Q: The target is a DUF192 domain-containing protein from Rhodobacterales, and the binder is a 67-residue minibinder.

Target sequence: MRQFILSFMMTIWAVTAGAAQLTHCAPDAAIFQTDNGAQRIAIEVAQTADERARGLMFRDSMPQQAGMLFVYPREHDVAFWMKNTLIPLDMVFMDHSGTVVDLHENARPHDETPIPSAQPAQFVLEVNAGQARALGLLPGAIMAHNLVSQPDAAAPCK

Starting binder: MFKENLTKEEELEAMRLIMRYYDDMSIEELQEFVSEEVEAPVEIKKIAEGEVEVDISGRDWILLLYQ

Modelled complex:
């Protein structure tokens, strides 16, 4: 009974797509639309090559529901590794619209095996291992952030 | 001779070799070494600021070298 009601309400909501839902974005947060609702993640941004290259190296810890957002100028096939990285991480790969296209869970500290995204990515979020799944940051989830080009954003900012 | 299509495993091996040896060889040496090992064309376009831009059998990758 409740499943049918929720399905109809979700369908009705989608049919009214003439008015885009706008997210109140901030430079220090990534806001994800997930199957379990909205999730706010406190972030540091790595946008220059130097910032991306340093990443989370030598960090002893990171808060839960916090991460680092790697930003490229356009979509690329990208690969990461865990060299000099001391904490276990999840890697959330997103396309130019902010949509999650791949997830690599539980990357091990110091592991020098390359971790390629299965799909081209423009944004990669690194969080503590286990957090991506716990927060619903799975393929199909959508990130809102000002660095997503707003004409292309699947979840536009206000 | 070069293969027409790489498997995922062969593509990963190309990445592993590039990321492992980028500081042990010149770009030209590394490019030839990896191309021969995976039997596919590899063109290393740029190594700068902890990143490698590389074409592996027609696909452009950015490999992040520092973490």
């Amino acid at each position: 009974m409740r499943q049918f009601i929720l399905s109809f309400m979700m369908t009705i909501w989608a049919v009214t797509a003439g008015a885009a839902q706008l997210t109140h974005c901030a430079p220090d947060a990534a806001i994800f639309q997930t199957d379990n609702g909205a999730q706010r993640i406190a972030i540091e941004v790595a946008q220059t090559a130097d910032e991306r290259a340093r990443g989370l190296m030598f960090r002893d810890s990171m808060p839960q529901q916090a991460g680092m957002l790697f930003v490229y100028p356009r979509e690329h096939d990208v690969a990461f590794w865990m060299k000099n990285t001391l904490i276990p991480l999840d890697m959330v790969f997103m396309d130019h619209s902010g949509t999650v296209v791949d997830l690599h869970e539980n990357a091990r500290p110091h592991d020098e095996t390359p971790i390629p995204s299965a799909q081209p990515a423009q944004f990669v979020l690194e969080v503590n291992a286990g957090q991506a799944r716990a927060l619903g940051l799975l393929p199909g989830a959508i990130m809102a952030h000002n660095l997503v080009s707003q004409p292309d954003a699947a979840a536009p900012c206000k | 001779m070069f293969k027409e299509n790489l498997t995922k495993e062969e593509e990963l091996e190309a990445m592993r070799l590039i990321m492992r040896y980028y500081d042990d060889m010149s770009i030209e040496e590394l490019q030839e070494f990896v191309s021969e090992e995976v039997e596919a064309p590899v063109e290393i376009k740029k190594i700068a600021e902890g990143e490698v831009e590389v074409d592996i059998s027609g696909r452009d990758w950015i490999l992040l070298l520092y973490q």

Where do they meet?

A: The binder's third strand pairs with the backbone of target D77 and A79. Its tail reaches toward target A53, M57 and W81, and its first helix lies over target P114 and P116. Every structure and binding outcome here comes from computational prediction, with nothing measured.

Q: Take the start as the working design, against which each variant is compared. Binder E51 forms a salt bridge with target R52. What does E51V do to engagement?

A: Engagement is predicted to be far weaker. No reliable pose emerges, but valine cannot pair with arginine's charge, which is the likely cause.

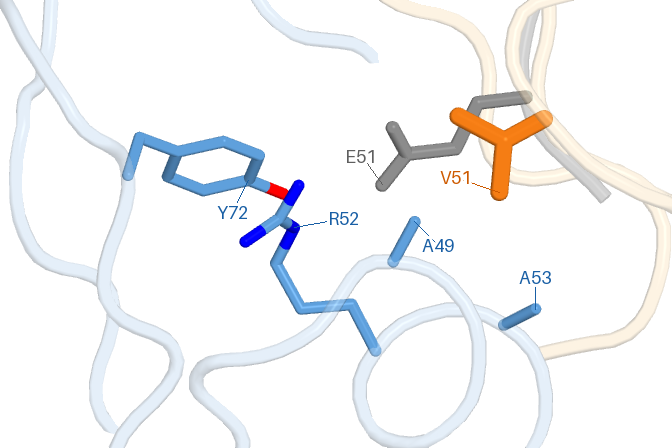
E51V near target A49, R52, A53 and Y72, with the old side chain gray, the new one orange and target residues blue. Each close-up shows one of several predicted models, with close polar atoms joined by dashes; the text follows the consensus of the predictions, so the two can differ.

Q: Binder R59, on the third strand, has a salt bridge to target D77. With R59M, would binding get stronger?

A: No, it is predicted to weaken. The pose is uncertain, though methionine presumably offers length without the charge that aspartate attracts.

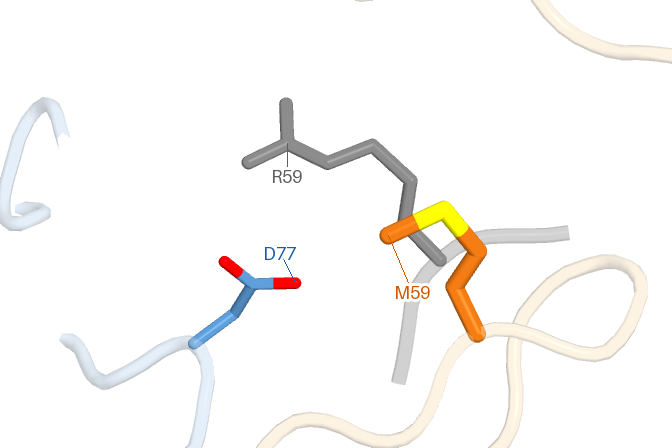
R59M beside target D77.

Q: Binder R20 grazes target W81, while binder I62 rests against target Y72 and H76. Would I welcome or regret ordering R20L with I62M?

A: Neither, as predicted binding is about unchanged, and the working design stays. Binder L20 skims target W81 and E112, and M62 keeps isoleucine's packing and backbone bonds. Binder D23 gains a salt bridge to target K83 while the helix loses some proline packing, so the effects may cancel.

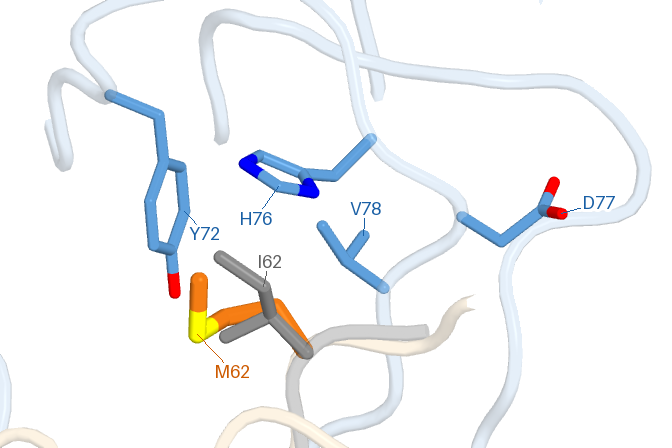
I62M among target Y72, H76, D77 and V78.

Q: Binder I62 also pairs with the backbone of target D77 and A79, and binder Y66 lies against target A53 and M57. Does I62V with Y66P weaken or strengthen the grip?

A: The pair weakens the predicted grip and leaves no dependable pose. Valine may cover less surface and proline may distort the tail, but neither can be singled out.

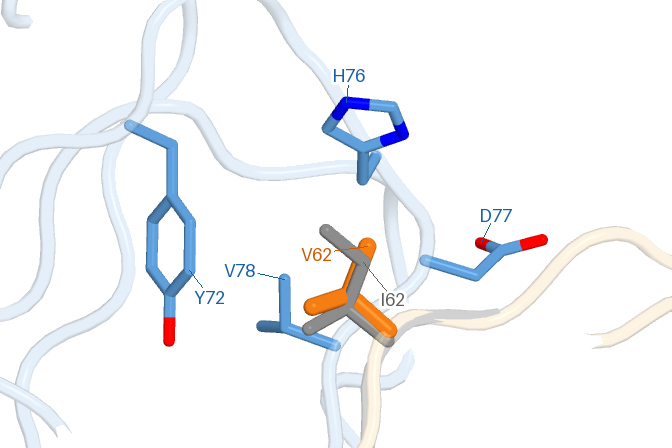
I62V with target Y72, H76, D77 and V78.

Q: Binder A48, on the first strand, has no lasting contact with the target. What is the consequence of A48G?

A: Stronger engagement is predicted, and this becomes the working design. Glycine makes no steady contact either, so the contacts do not explain the gain.

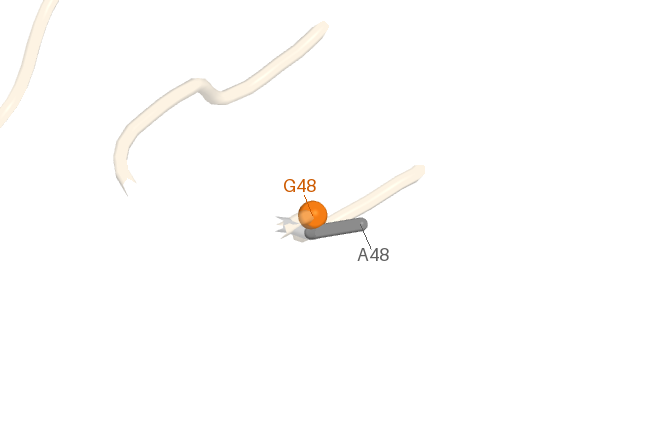
A48G, with no target residue near enough to draw.

Q: Binder W61, on the third strand, covers target D77, V78 and P116. If the binder carried W61F, would it bind more strongly?

A: No, binding is expected to weaken. The new ring cannot be placed with confidence; it may be too small to span that patch, which could matter in this version of the binder.

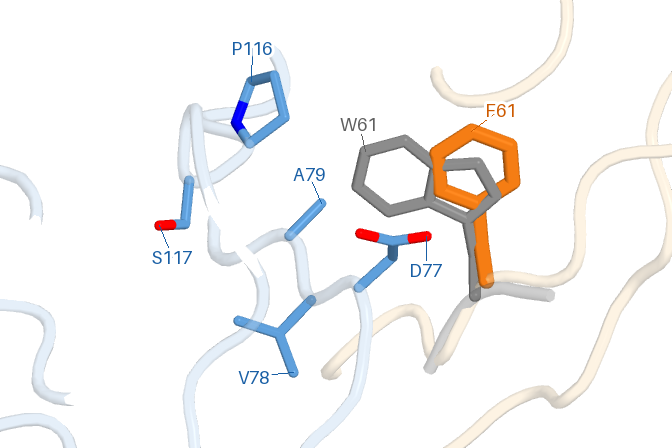
W61F near target D77, V78, A79, P116 and S117.

Q: Back at binder I62, against target Y72 and H76, how would I feel about ordering I62H?

A: Probably sorry, since predicted binding gets worse. Histidine keeps those neighbors and the strand pairing, but the tail's bonds shift and binder M15 leaves target P116. A polar ring may suit this spot less than isoleucine or methionine does.

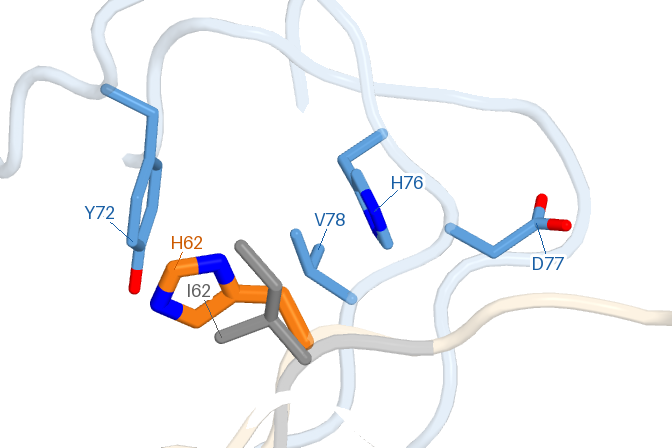
I62H beside target Y72, H76, D77 and V78.

Q: Binder L12, in the first helix, sits on target P114 and P116. Does L12Y loosen or tighten the hold?

A: It loosens the modelled hold. Tyrosine touches only target P116, suggesting that its rigid ring fits the prolines less well than leucine.

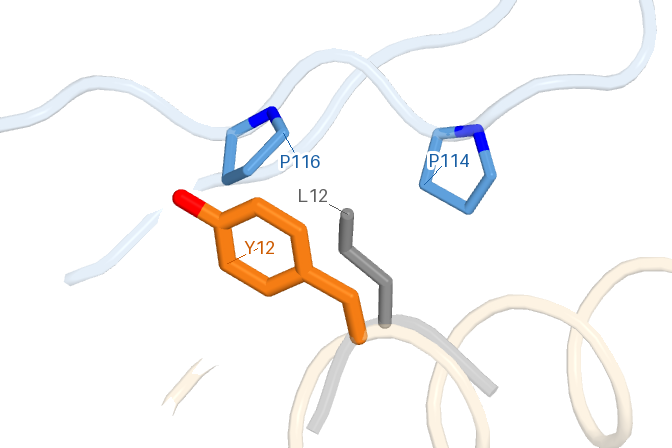
L12Y with target P114 and P116.

Q: Binder E49 lies near the similarly charged target D50, and binder E51 touches target A49 and pairs with R52. Predict the effect of E49R with E51Q.

A: Engagement is expected to fall. Binder R49 gains a salt bridge to target D50, but Q51 offers target R52 only a hydrogen bond, and binder L64 loses contact with that arginine. Losing the charge at 51 is a plausible cause, consistent with E51V, though these changes are not separated.

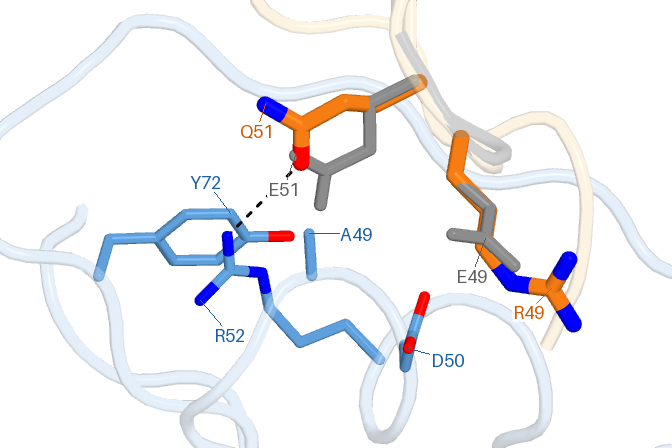
E49R and E51Q near target A49, D50, R52 and Y72.

Q: Binder M15 also lies on target P114 and P116. Would M15L make binding stronger?

A: Yes, the prediction is stronger, and M15L joins the working design. Leucine only brushes those prolines, so the contacts give no clear reason.

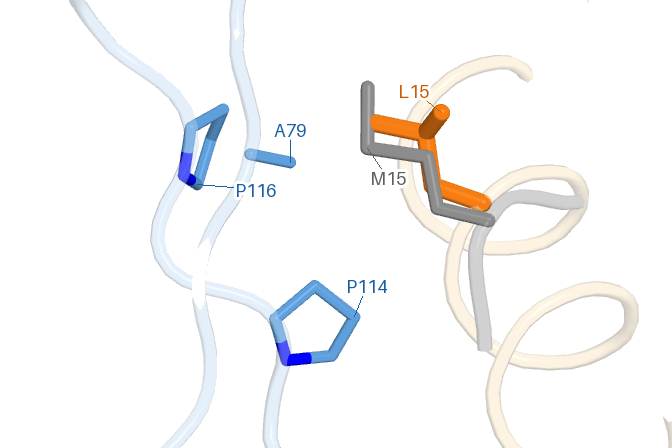
M15L near target A79, P114 and P116.

Q: Binder L15 brushes the prolines, while binder L64, on the third strand, nestles among target R52, A53, F70 and F80. Would I welcome or regret ordering L15M with L64Q?

A: Welcome it: predicted binding improves, and both changes carry forward. Binder M15 regains its packing. Q64 keeps the backbone bond to target A79 and contact with F80, and adds a hydrogen bond to target Y72. Since L15M simply undoes M15L, the advance over the A48G variant belongs to L64Q, probably because its amide partners the tyrosine hydroxyl.

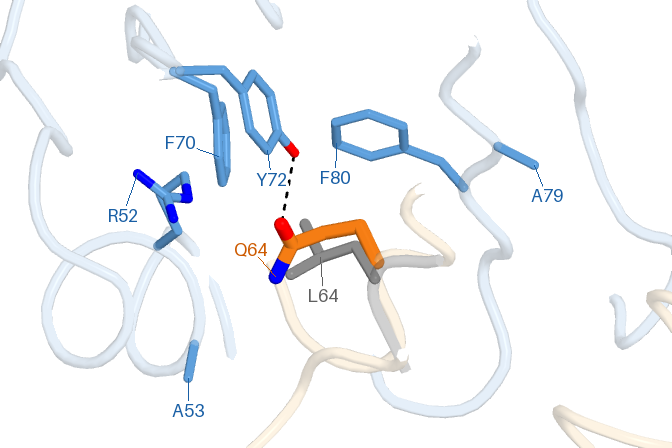
L64Q among target R52, A53, F70, Y72, A79 and F80.

Q: Binder Q67 ends the tail, touching target F70 and F80 and hydrogen bonding to target L56, M57, W81 and T85. Does Q67I weaken or strengthen the grip?

A: It weakens the computed grip. Isoleucine keeps the bonds made by its own backbone and adds packing against target W81 and E126. However, the side-chain bonds to target T85 and the W81 backbone vanish, and packing apparently cannot replace them.

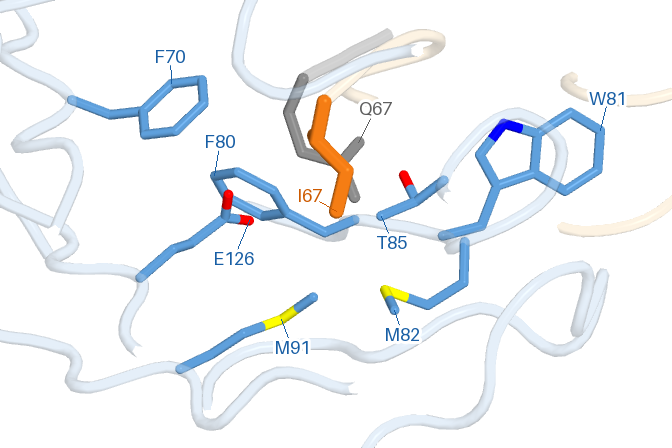
Q67I among target F70, F80, W81, T85 and E126.

Q: Binder Q64 bonds to target Y72 and A79 and leans on F80. What follows for engagement from Q64T?

A: Much weaker engagement is predicted. Threonine keeps those contacts and touches target R52, yet binder Q67 loses a hydrogen bond to target T85, and binder W61 and Y66 lose some packing. Perhaps a short, branched side chain reaches the tyrosine only by shifting the strand and tail.

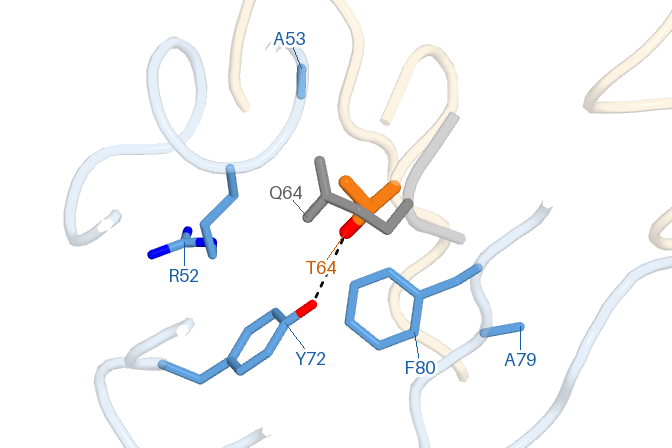
Q64T with target R52, A53, Y72, A79 and F80.

Q: Binder L65, in the tail, holds target W81 through a backbone hydrogen bond. If the binder carried L65I, would binding get stronger?

A: Yes, it is predicted to, and the working design takes L65I. Isoleucine keeps the bond and also presses against the tryptophan, while binder M19 gains contact with target F80. Branching nearer the backbone probably puts a nonpolar surface within reach of the ring.

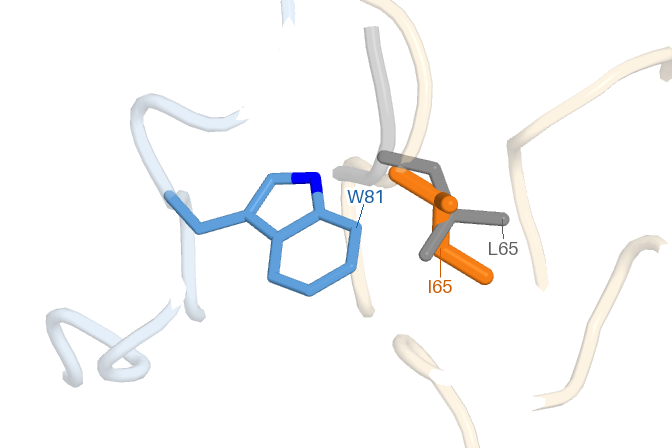
L65I beside target W81.

Q: With binder I65 both touching and bonding to target W81, how would I feel about ordering I65K?

A: You would probably regret it, as computed binding worsens. Lysine retains both contacts, but binder M19 leaves target F80, and binder E49 approaches the negative target D50. A flexible, charged chain may seat the tail less firmly.

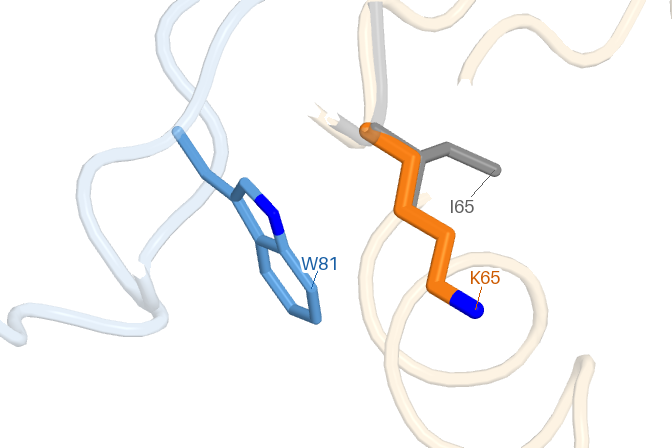
I65K beside target W81.

Q: Binder I47, on the first strand, only grazes target A49. Does I47W loosen or tighten the hold?

A: Neither: the predicted hold is essentially unchanged, and I47 stays. Tryptophan finds no steady partner, so its bulk probably goes unused. Binder R20 loses both a salt bridge to target E112 and a close approach to the positive target K83, which may offset each other.

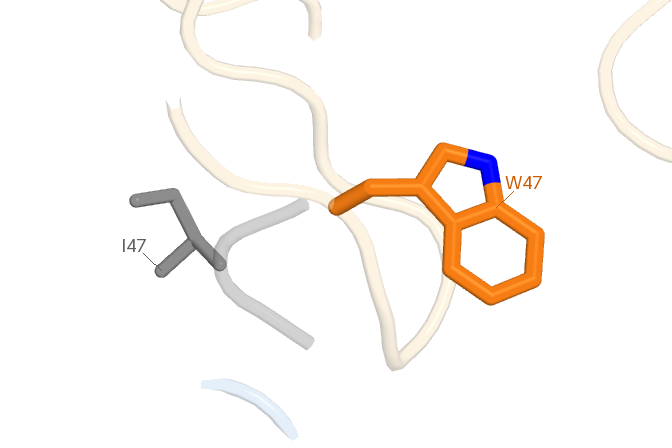
I47W, with the old binder laid onto the new pose and no target residue near enough to draw.

Q: Binder E51 pairs with target R52, and the amide of binder Q67 bonds to target W81 and T85. Predict the consequence of E51R with Q67F.

A: Engagement is expected to drop sharply. Binder R51 faces the like charge of target R52, although binder E49 now bridges to that arginine. F67 packs widely, including against target M57, F70, F80 and W81, but lacks the amide's bonds. Both changes plausibly hurt, in unknown shares.

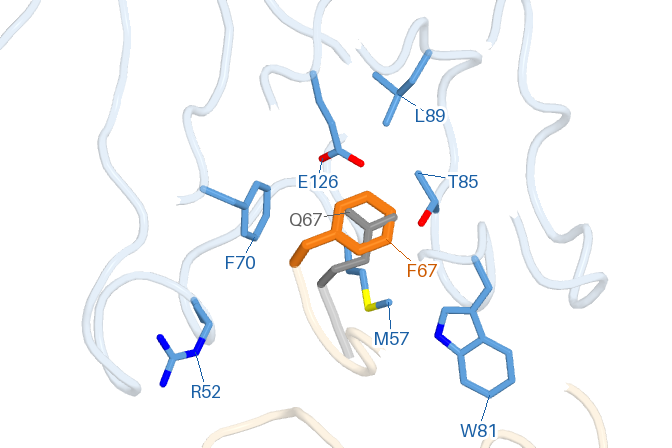
Q67F among target R52, M57, F70, W81, T85, L89 and E126.

Q: Binder M19 lies against target F80, W81 and P114, while binder Q64 touches target R52 and F80 and bonds to Y72. With M19Y and Q64N, would binding get stronger?

A: No, it is predicted to weaken greatly. Binder Y19 keeps the packing and adds hydrogen bonds to the backbone of target A79 and F80. N64 loses target Y72 and R52, and binder I65 stops packing against target W81. Asparagine may be too short, or tyrosine may crowd the site; this variant cannot distinguish the two.

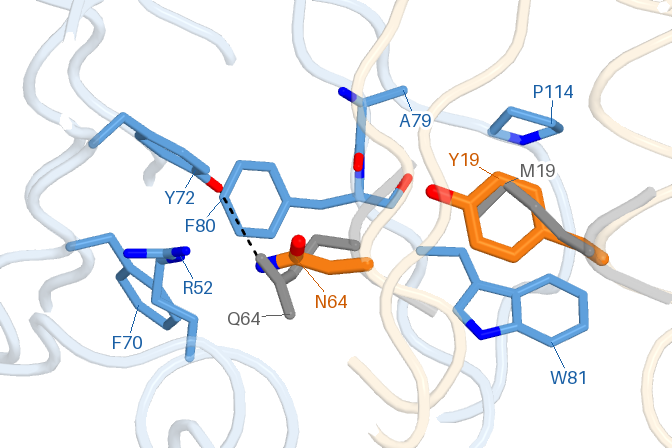
Q64N and M19Y with target R52, F70, Y72, A79, F80, W81 and P114.

Q: Binder W61 still covers target D77, V78 and P116. Would I welcome or regret ordering W61F on the present working design?

A: Neither, since predicted binding is about the same, and W61 stays. Phenylalanine touches only target D77. The same change scores as a loss before L64Q and L65I are present, so these may make the larger ring less necessary.

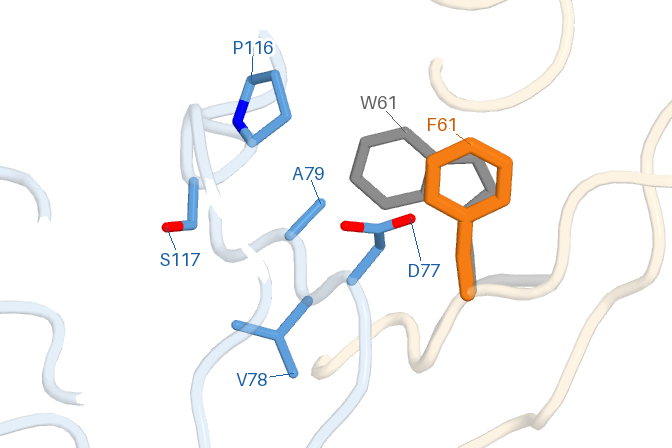
W61F with target D77, V78, A79, P116 and S117.

Q: Which design comes out best overall?

A: The working design carrying A48G, L64Q and L65I. It is predicted to bind far better than the start, with a confidently modelled interface.

Its sequence: MFKENLTKEEELEAMRLIMRYYDDMSIEELQEFVSEEVEAPVEIKKIGEGEVEVDISGRDWILQIYQ

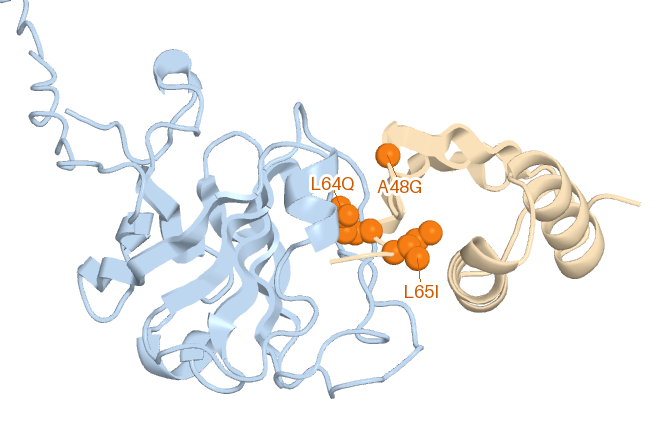
The whole final complex, with the target pale blue, the binder pale orange and side chains that differ from the start as orange spheres.

Q: What does this target want from a binder?

A: The predictions favor a strand paired with the backbone of target D77 and A79, flanked by complementary charges: binder E51 for target R52, and binder R59 for target D77. Binder E53 also pairs with target R74, though no variant tests it. Along the strand, they favor an aromatic ring at 61, a nonpolar chain such as isoleucine at 62, and glutamine at 64 to reach target Y72.

In the tail, they favor isoleucine at 65 against target W81, and glutamine at 67 to bond with target T85 and the W81 backbone. Binder L12, M15 and M19 supply a nonpolar helix face over the target's prolines and nearby aromatic rings, with leucine also an option at 15. Glycine is favored at 48 without an evident contact.

The predictions argue against removing the charge at binder 51 or 59, shortening 64, or trading the amide at 67 for hydrophobic bulk. They also disfavor tyrosine at 12, histidine at 62 and lysine at 65.